A binder for 5-hydroxyisourate hydrolase from Bacillales faced a chemically mixed site. Leucines and aromatic rings lay among histidines, arginines and glycines, spread over strands and loops, so a partner had to cover nonpolar surface without leaving buried polar groups unsatisfied.

The target sequence was: MPSLSTHVLDLHHGIPAQNVKIELFYQQENEPKELITTVITNSDGRCDEQMVTNENWRQGTYELVFHVSDYYKAKNVCLPTPNFLTTVPVRFNMTESPSHYHVPLLVTPWGYQVYRGS

The starting design, an 87-residue minibinder, was: GEYFFANKLRFDEEGNLYPPPSEDFDSLSESDFTDKQKKAIRRIAKLLLKTLEEDFGPDNVDEVLEENKDQPVFQFVKFMKRLFGLN

Structure prediction before any mutation:
């Protein structure tokens, strides 16, 4: 069983992004995506809970959905309404190998970058 | 609001980085930036370096930067390490 981690960085303010809601979905071919869990980032921009467990693990396609608009609204960033970004989806595959997937998100109110850090 | 530009980097009037860092940093020097811009850049670069060190261990950061050298954010981090003596 692999592990999955993320790290959300608010490049607009140069700080970790605390209190970002993140949803993890599983996607089977020709099926609606299935919500696996919802987590919230801590003060370091990380999640204290394991998103992938023995009980929820399946090989296949996953999607992280980061609620970045709500984060920037809570930070009182003066943005046009509606915000340019709403949520940021990241779709990727997980298999038994490699054993760890690290998927950081770098975000500003107007853009983002994602990469595999493992 | 007004946005201030340095080559490939954009800042809002409060000094926050407006878009994600862009590529092609080789021609930049410290004199290309205002003090306010340098402060913001250093803050972001230190955050990114600390993050990589925490995620991968300090001894592996250079390998991570090289393995991801096609991405602008890692080019930006390498640039900041060189230019401002960070880490």

However plausible, the structures and binding effects described here were computed, not measured. Each round made substitutions in the working design, the best binder up to that point.

The first round put arginine in place of Tyr18, aspartate in place of Pro20, glutamine in place of Leu47 and asparagine in place of Phe74. Predicted affinity fell sharply, and the binder could not be placed reliably. All four original residues had rested against the target, Leu47 reaching from the first helix to target Leu9, Gly14, Ile15 and Pro16. Polar replacements probably suited such surfaces poorly.

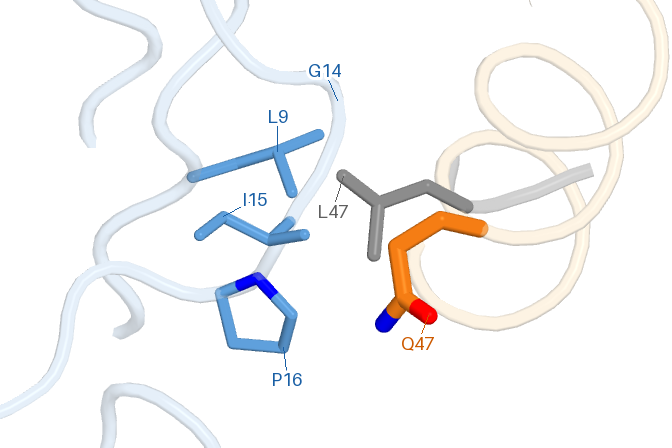
Glutamine (orange) in place of binder Leu47 (gray), with target Leu9, Gly14, Ile15 and Pro16 in blue. The close-ups each come from a single predicted structure, whose polar contacts are dashed; some don't hold up in repeat predictions, and the text doesn't count them.

Next, the first helix received lysine in place of Arg43, isoleucine in place of Leu52, phenylalanine in place of Asp55 and leucine in place of Phe56. Computed binding went far down, leaving no dependable model of the complex. Arg43 had hydrogen-bonded to the backbone of target His13, and Asp55 to target His102, but the loss could not be traced to one substitution.

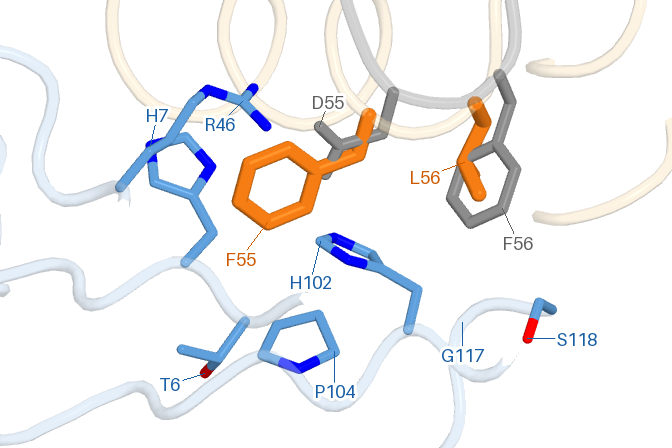
Phenylalanine in place of Asp55 and leucine in place of Phe56, overlaid on the earlier design's pose, with target Arg46, His102 and Gly117.

With lysine in place of Glu54, glutamate in place of Asp55, isoleucine in place of Phe56 and glutamine in place of Asn68, the design was predicted to bind more weakly. Its position on the target was uncertain. Glu54 had formed a salt bridge with target Arg46, so reversing its charge may have turned attraction into repulsion.

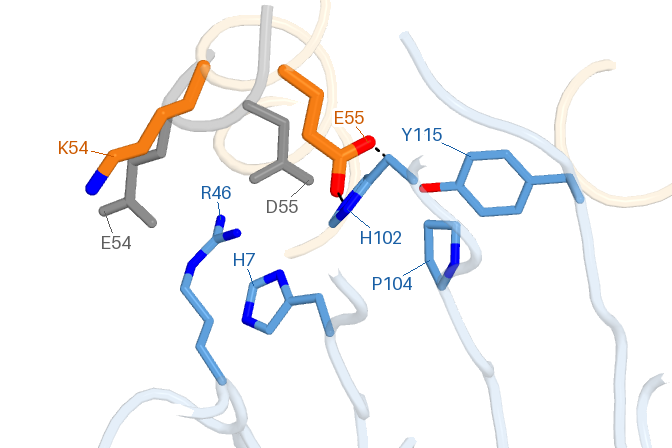
Glutamate in place of Asp55 and lysine in place of Glu54, with target Arg46 and His102.

Round four tried glutamine in place of Pro20, methionine in place of Gln71 and lysine in place of Phe74. Predicted affinity fell, again without a trustworthy arrangement of the chains. Removing the Phe74 ring, which had lain against target Tyr115 from the third helix, was one plausible cost.

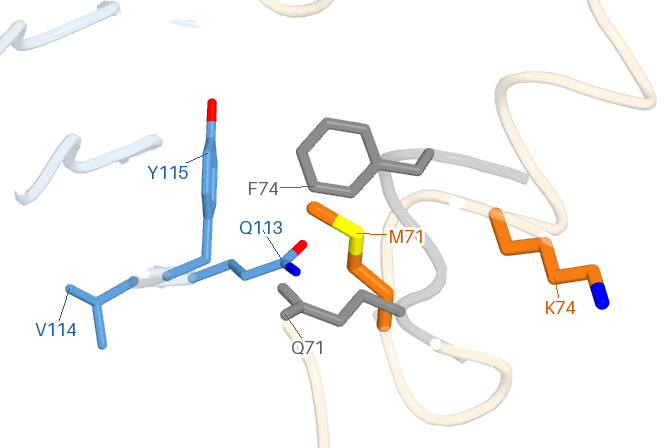
Methionine in place of Gln71 and lysine in place of Phe74, with target Gln113 and Tyr115.

Round five brought isoleucine in place of Tyr18, phenylalanine in place of Pro19 and alanine in place of Gln75. Computed binding went up, and this became the working design. On the binder's second strand, Ile18 still met target Trp110 but lacked tyrosine's backbone hydrogen bond to target Thr108. Phe19 only grazed Trp110, and Ala75 made no lasting contact. The contacts did not explain the gain.

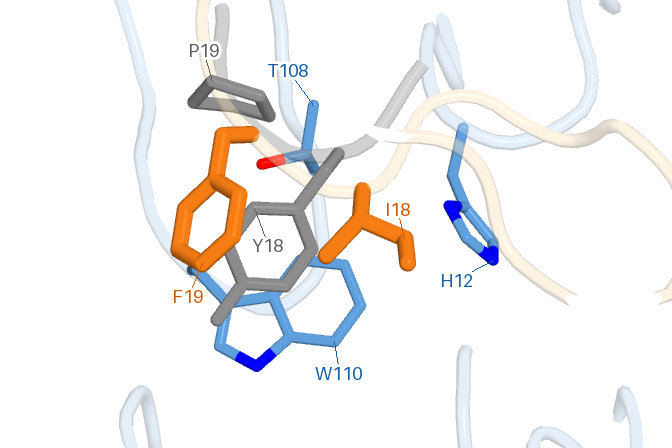
Isoleucine in place of Tyr18 and phenylalanine in place of Pro19, with target His12, Thr108 and Trp110.

Phenylalanine in place of Pro20 was then tried alone. Predicted affinity rose, and the substitution was kept. The proline had by then lost steady contact, whereas the ring reached target Leu11, Thr108 and Gln113. Nearby, the backbone of binder Ile18 gained hydrogen bonds to target Thr108 and to the backbone of target Trp110. The ring probably both covered nonpolar surface and helped seat the strand.

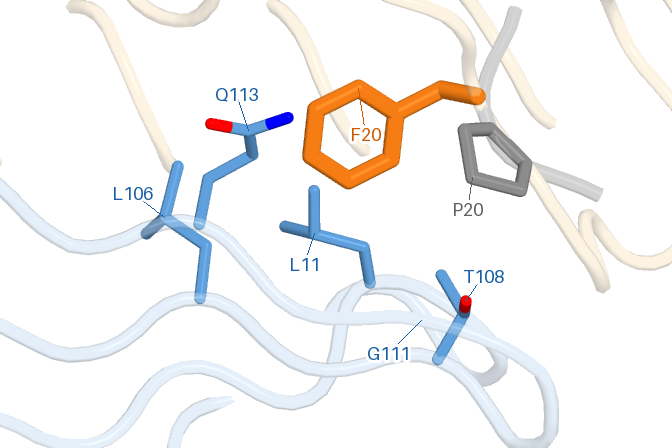
Phenylalanine in place of Pro20, with target Leu11, Thr108 and Gln113.

Round seven combined tryptophan in place of Phe20, phenylalanine in place of Leu47, methionine in place of Pro72 and tyrosine in place of Phe74. The variant was predicted to bind far more weakly. Although Phe47 added contact with target Leu11, Trp20 and Tyr74 lost their hold, and the backbone bond to target Trp110 disappeared. The added bulk may have exceeded the room available.

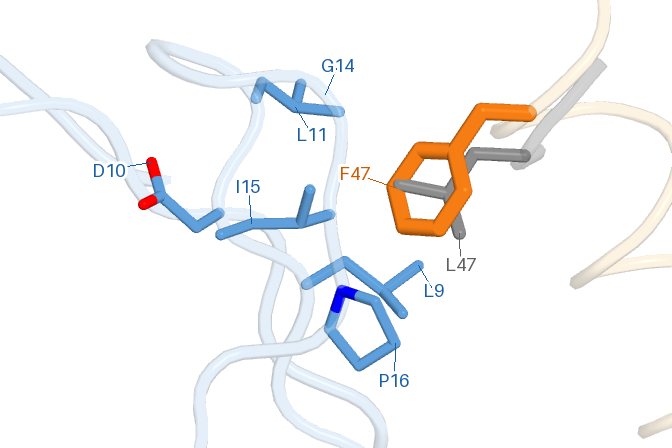
Phenylalanine in place of Leu47, with target Leu9, Leu11, Gly14, Ile15 and Pro16.

Leucine in place of both Phe19 and Phe20, glutamate in place of Arg43 and alanine in place of Val73 sent computed binding steeply down. The leucines stayed in contact, but Glu43 lacked arginine's bond to target His13, and the backbone bond to target Trp110 was lost. Alanine seemed too short to replace valine against target Leu106, Gln113 and Tyr115.

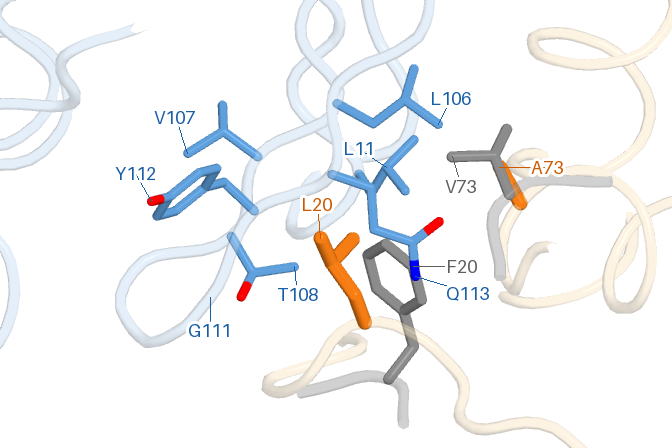
Leucine in place of Phe20 and alanine in place of Val73, with target Leu11, Leu106 and Gln113.

With leucine in place of Ile44, predicted affinity fell. This first-helix position still touched target Leu11 and now reached target Gly14 too, yet binder Ile18 lost its backbone bond to target Trp110. Moving a side-chain branch may have been enough to shift the strand.

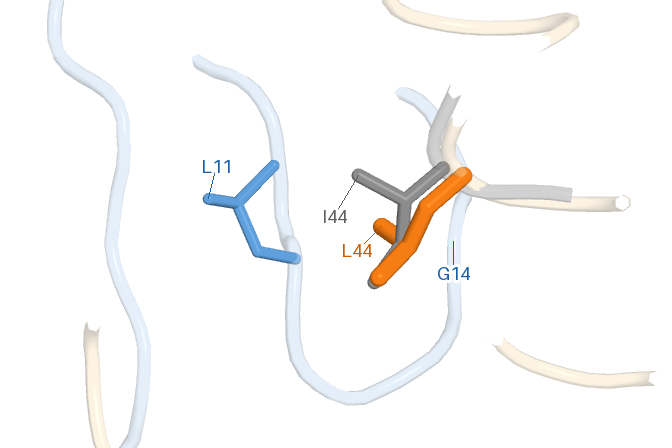
Leucine in place of Ile44, with target Leu11 and Gly14.

Round ten put glutamate in place of Phe76 in the third helix, and computed binding went down. The ring had only brushed target Leu11, while glutamate hydrogen-bonded to target Gln113. However, the backbone bond to target Trp110 vanished, as did contact between binder Leu52 and target Tyr115. Phe76 may have supported the interface from within the binder.

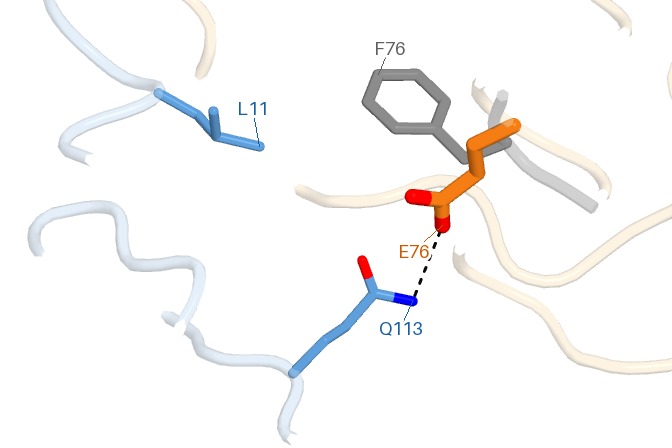
Glutamate in place of Phe76, with target Leu11 and Gln113.

A variant with tyrosine in place of Arg10, histidine in place of Leu17 and methionine in place of Asp55 was predicted to bind much more weakly. No convincing complex emerged. In the working design, Asp55 paired with target Arg46 and hydrogen-bonded to target His102, roles for which uncharged methionine was presumably ill suited.

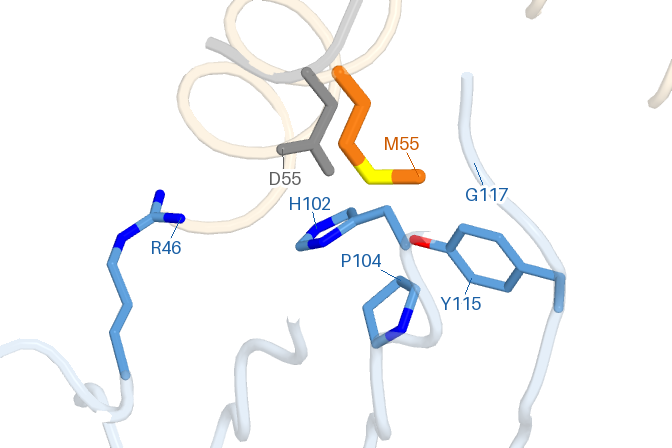
Methionine in place of Asp55, with target Arg46 and His102.

Round twelve introduced tyrosine in place of Leu17, valine in place of Ile18 and glutamine in place of Glu54. Predicted affinity fell. Tyr17 added contact with target Leu11, but the shorter Val18 gave up target Pro109 and the backbone bond to target Trp110. Gln54 reduced the salt bridge with target Arg46 to a hydrogen bond.

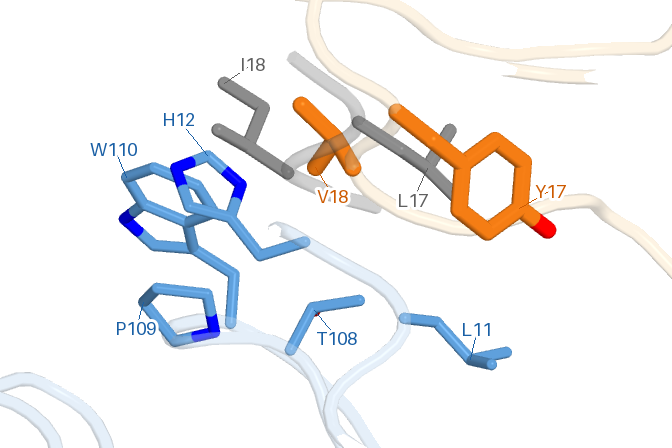
Valine in place of Ile18 and tyrosine in place of Leu17, with target Leu11, Pro109 and Trp110.

Methionine in place of Leu17, in the loop before the second strand, took computed binding down. The backbone hydrogen bond to target His12 survived, but contact with target Thr108 and the neighboring bond to target Trp110 did not. The flexible side chain perhaps braced the loop less well.

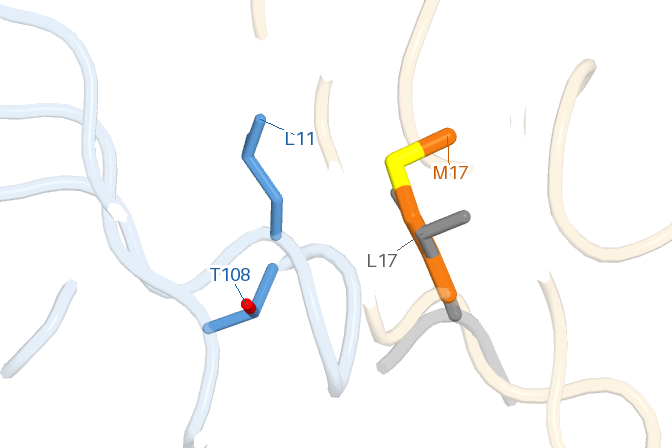
Methionine in place of Leu17, with target Leu11 and Thr108.

Round fourteen used glycine in place of Asn7, valine in place of Leu17, tyrosine in place of Ile18 and proline in place of Phe20. Predicted affinity fell a long way. Binder positions 17 and 18 lost their backbone hydrogen bonds, and Pro20 disengaged. Binder Phe19 now met target Leu11 and Thr108, suggesting that the strand had slipped.

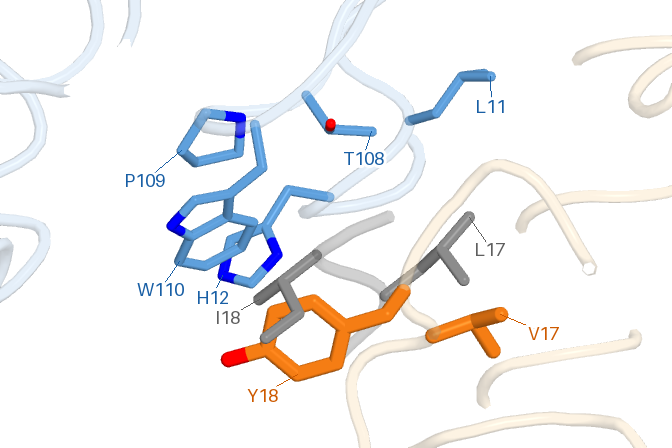
Tyrosine in place of Ile18 and valine in place of Leu17, with target His12, Thr108 and Trp110.

With leucine in place of Asn16, the binder was predicted to bind more tightly and became the working design. Old and new loop residues alike lay against target His12, while binder Arg43 lost its bond to target His13. Leucine may have offered the histidine ring a better nonpolar cover, though the contacts alone gave no clear reason.

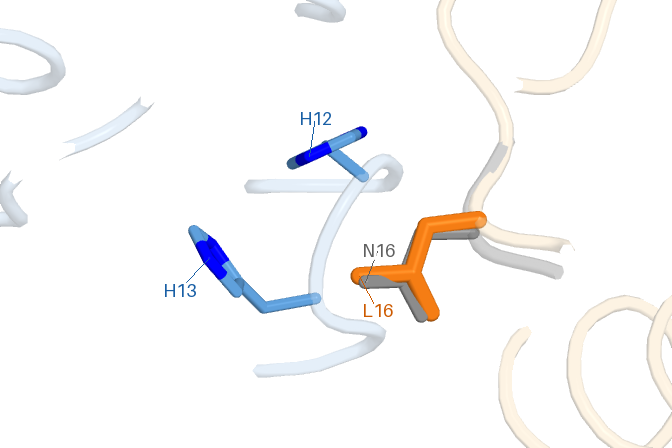
Leucine in place of Asn16, with target His12 and His13.

Histidine in place of Ser22, glutamine in place of Glu54 and serine in place of Asp55 followed, and computed binding went down. His22 stayed marginal, Gln54 offered target Arg46 only a hydrogen bond, and Ser55 lost the bond to target His102. Removing both negative charges beside the arginine was a likely cost.

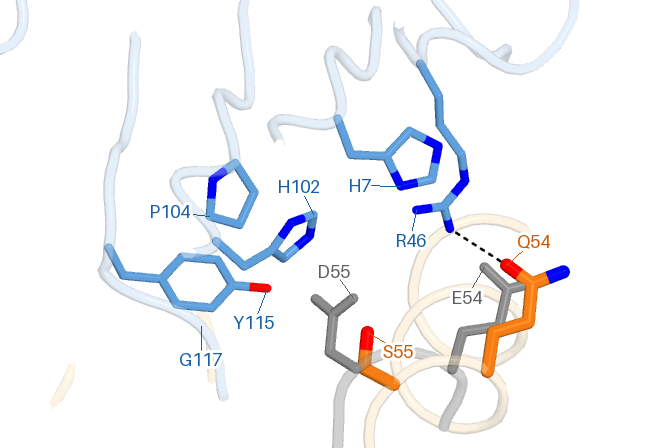
Serine in place of Asp55 and glutamine in place of Glu54, with target Arg46 and His102.

Round seventeen set histidine in place of Leu17, tyrosine in place of Ile18 and asparagine in place of both Phe20 and Arg43. Predicted affinity fell steeply. Neither asparagine held a contact. Binder Leu16 took over the bond to target His12, and His17 the bond to target Thr108, as though the segment had slid by one residue.

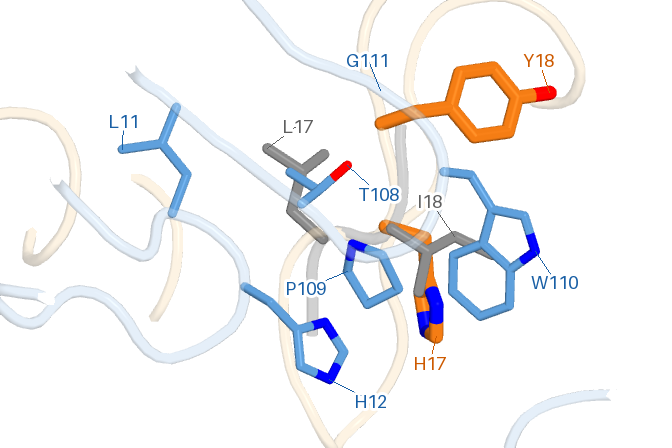
Histidine in place of Leu17 and tyrosine in place of Ile18, with target His12, Thr108 and Trp110.

Round eighteen put serine in place of Pro21, leucine in place of Ile41, valine in place of Leu49 and phenylalanine in place of Leu52. Computed binding went up, and all four were kept. Ser21, like the proline, only skimmed target Gln113, and positions 41 and 49 remained out of steady contact. Phe52 retained leucine's contact with target Tyr115. A pairing of aromatic rings may have helped, but it was never tested alone.

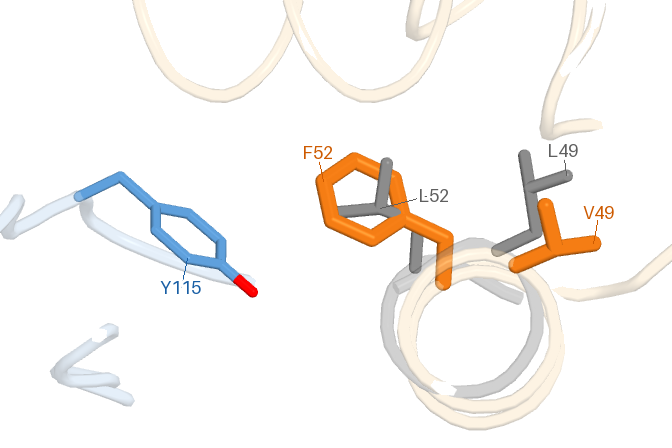
Phenylalanine in place of Leu52 and valine in place of Leu49, with target Tyr115.

That design was the best overall and was predicted to bind far more tightly than the start. It carried Leu16, Ile18, Phe19, Phe20, Ser21, Leu41, Val49, Phe52 and Ala75.

Its sequence was: GEYFFANKLRFDEEGLLIFFSSEDFDSLSESDFTDKQKKALRRIAKLLVKTFEEDFGPDNVDEVLEENKDQPVFAFVKFMKRLFGLN

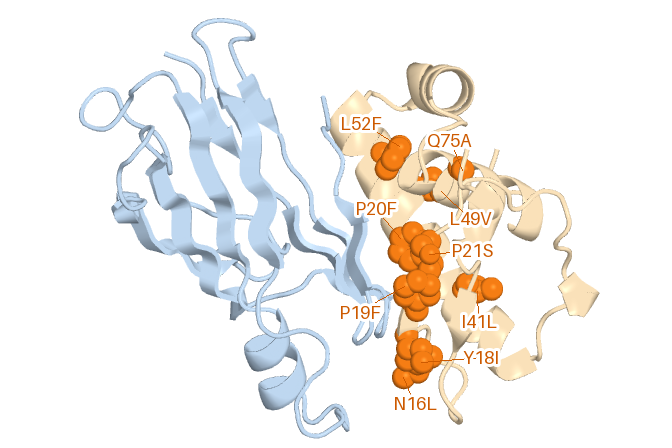
The final complex, with the target pale blue, the binder pale orange and side chains that differ from the start as orange spheres.

The predictions favored a hydrophobic loop and strand, held by backbone hydrogen bonds to target His12, Thr108 and Trp110. This meant leucines at binder positions 16 and 17, isoleucine at 18, and phenylalanine at 20 against target Leu11, Leu106 and Gln113. The backbone bond to Trp110 was fragile, disappearing in many variants of lower predicted affinity, even after substitutions in the helices.

On those helices, the predictions favored aliphatic side chains at 44, 47, 48 and 73 over target Leu9, Leu11 and Leu106, phenylalanines at 52 and 74 beside target Tyr115, and acids at 54 and 55 facing target Arg46, although most of these preferences came from grouped substitutions. They disfavored polar residues on the nonpolar patches, extra bulk at positions already well fitted, loss of the acidic pair, and a charge in place of binder Phe76.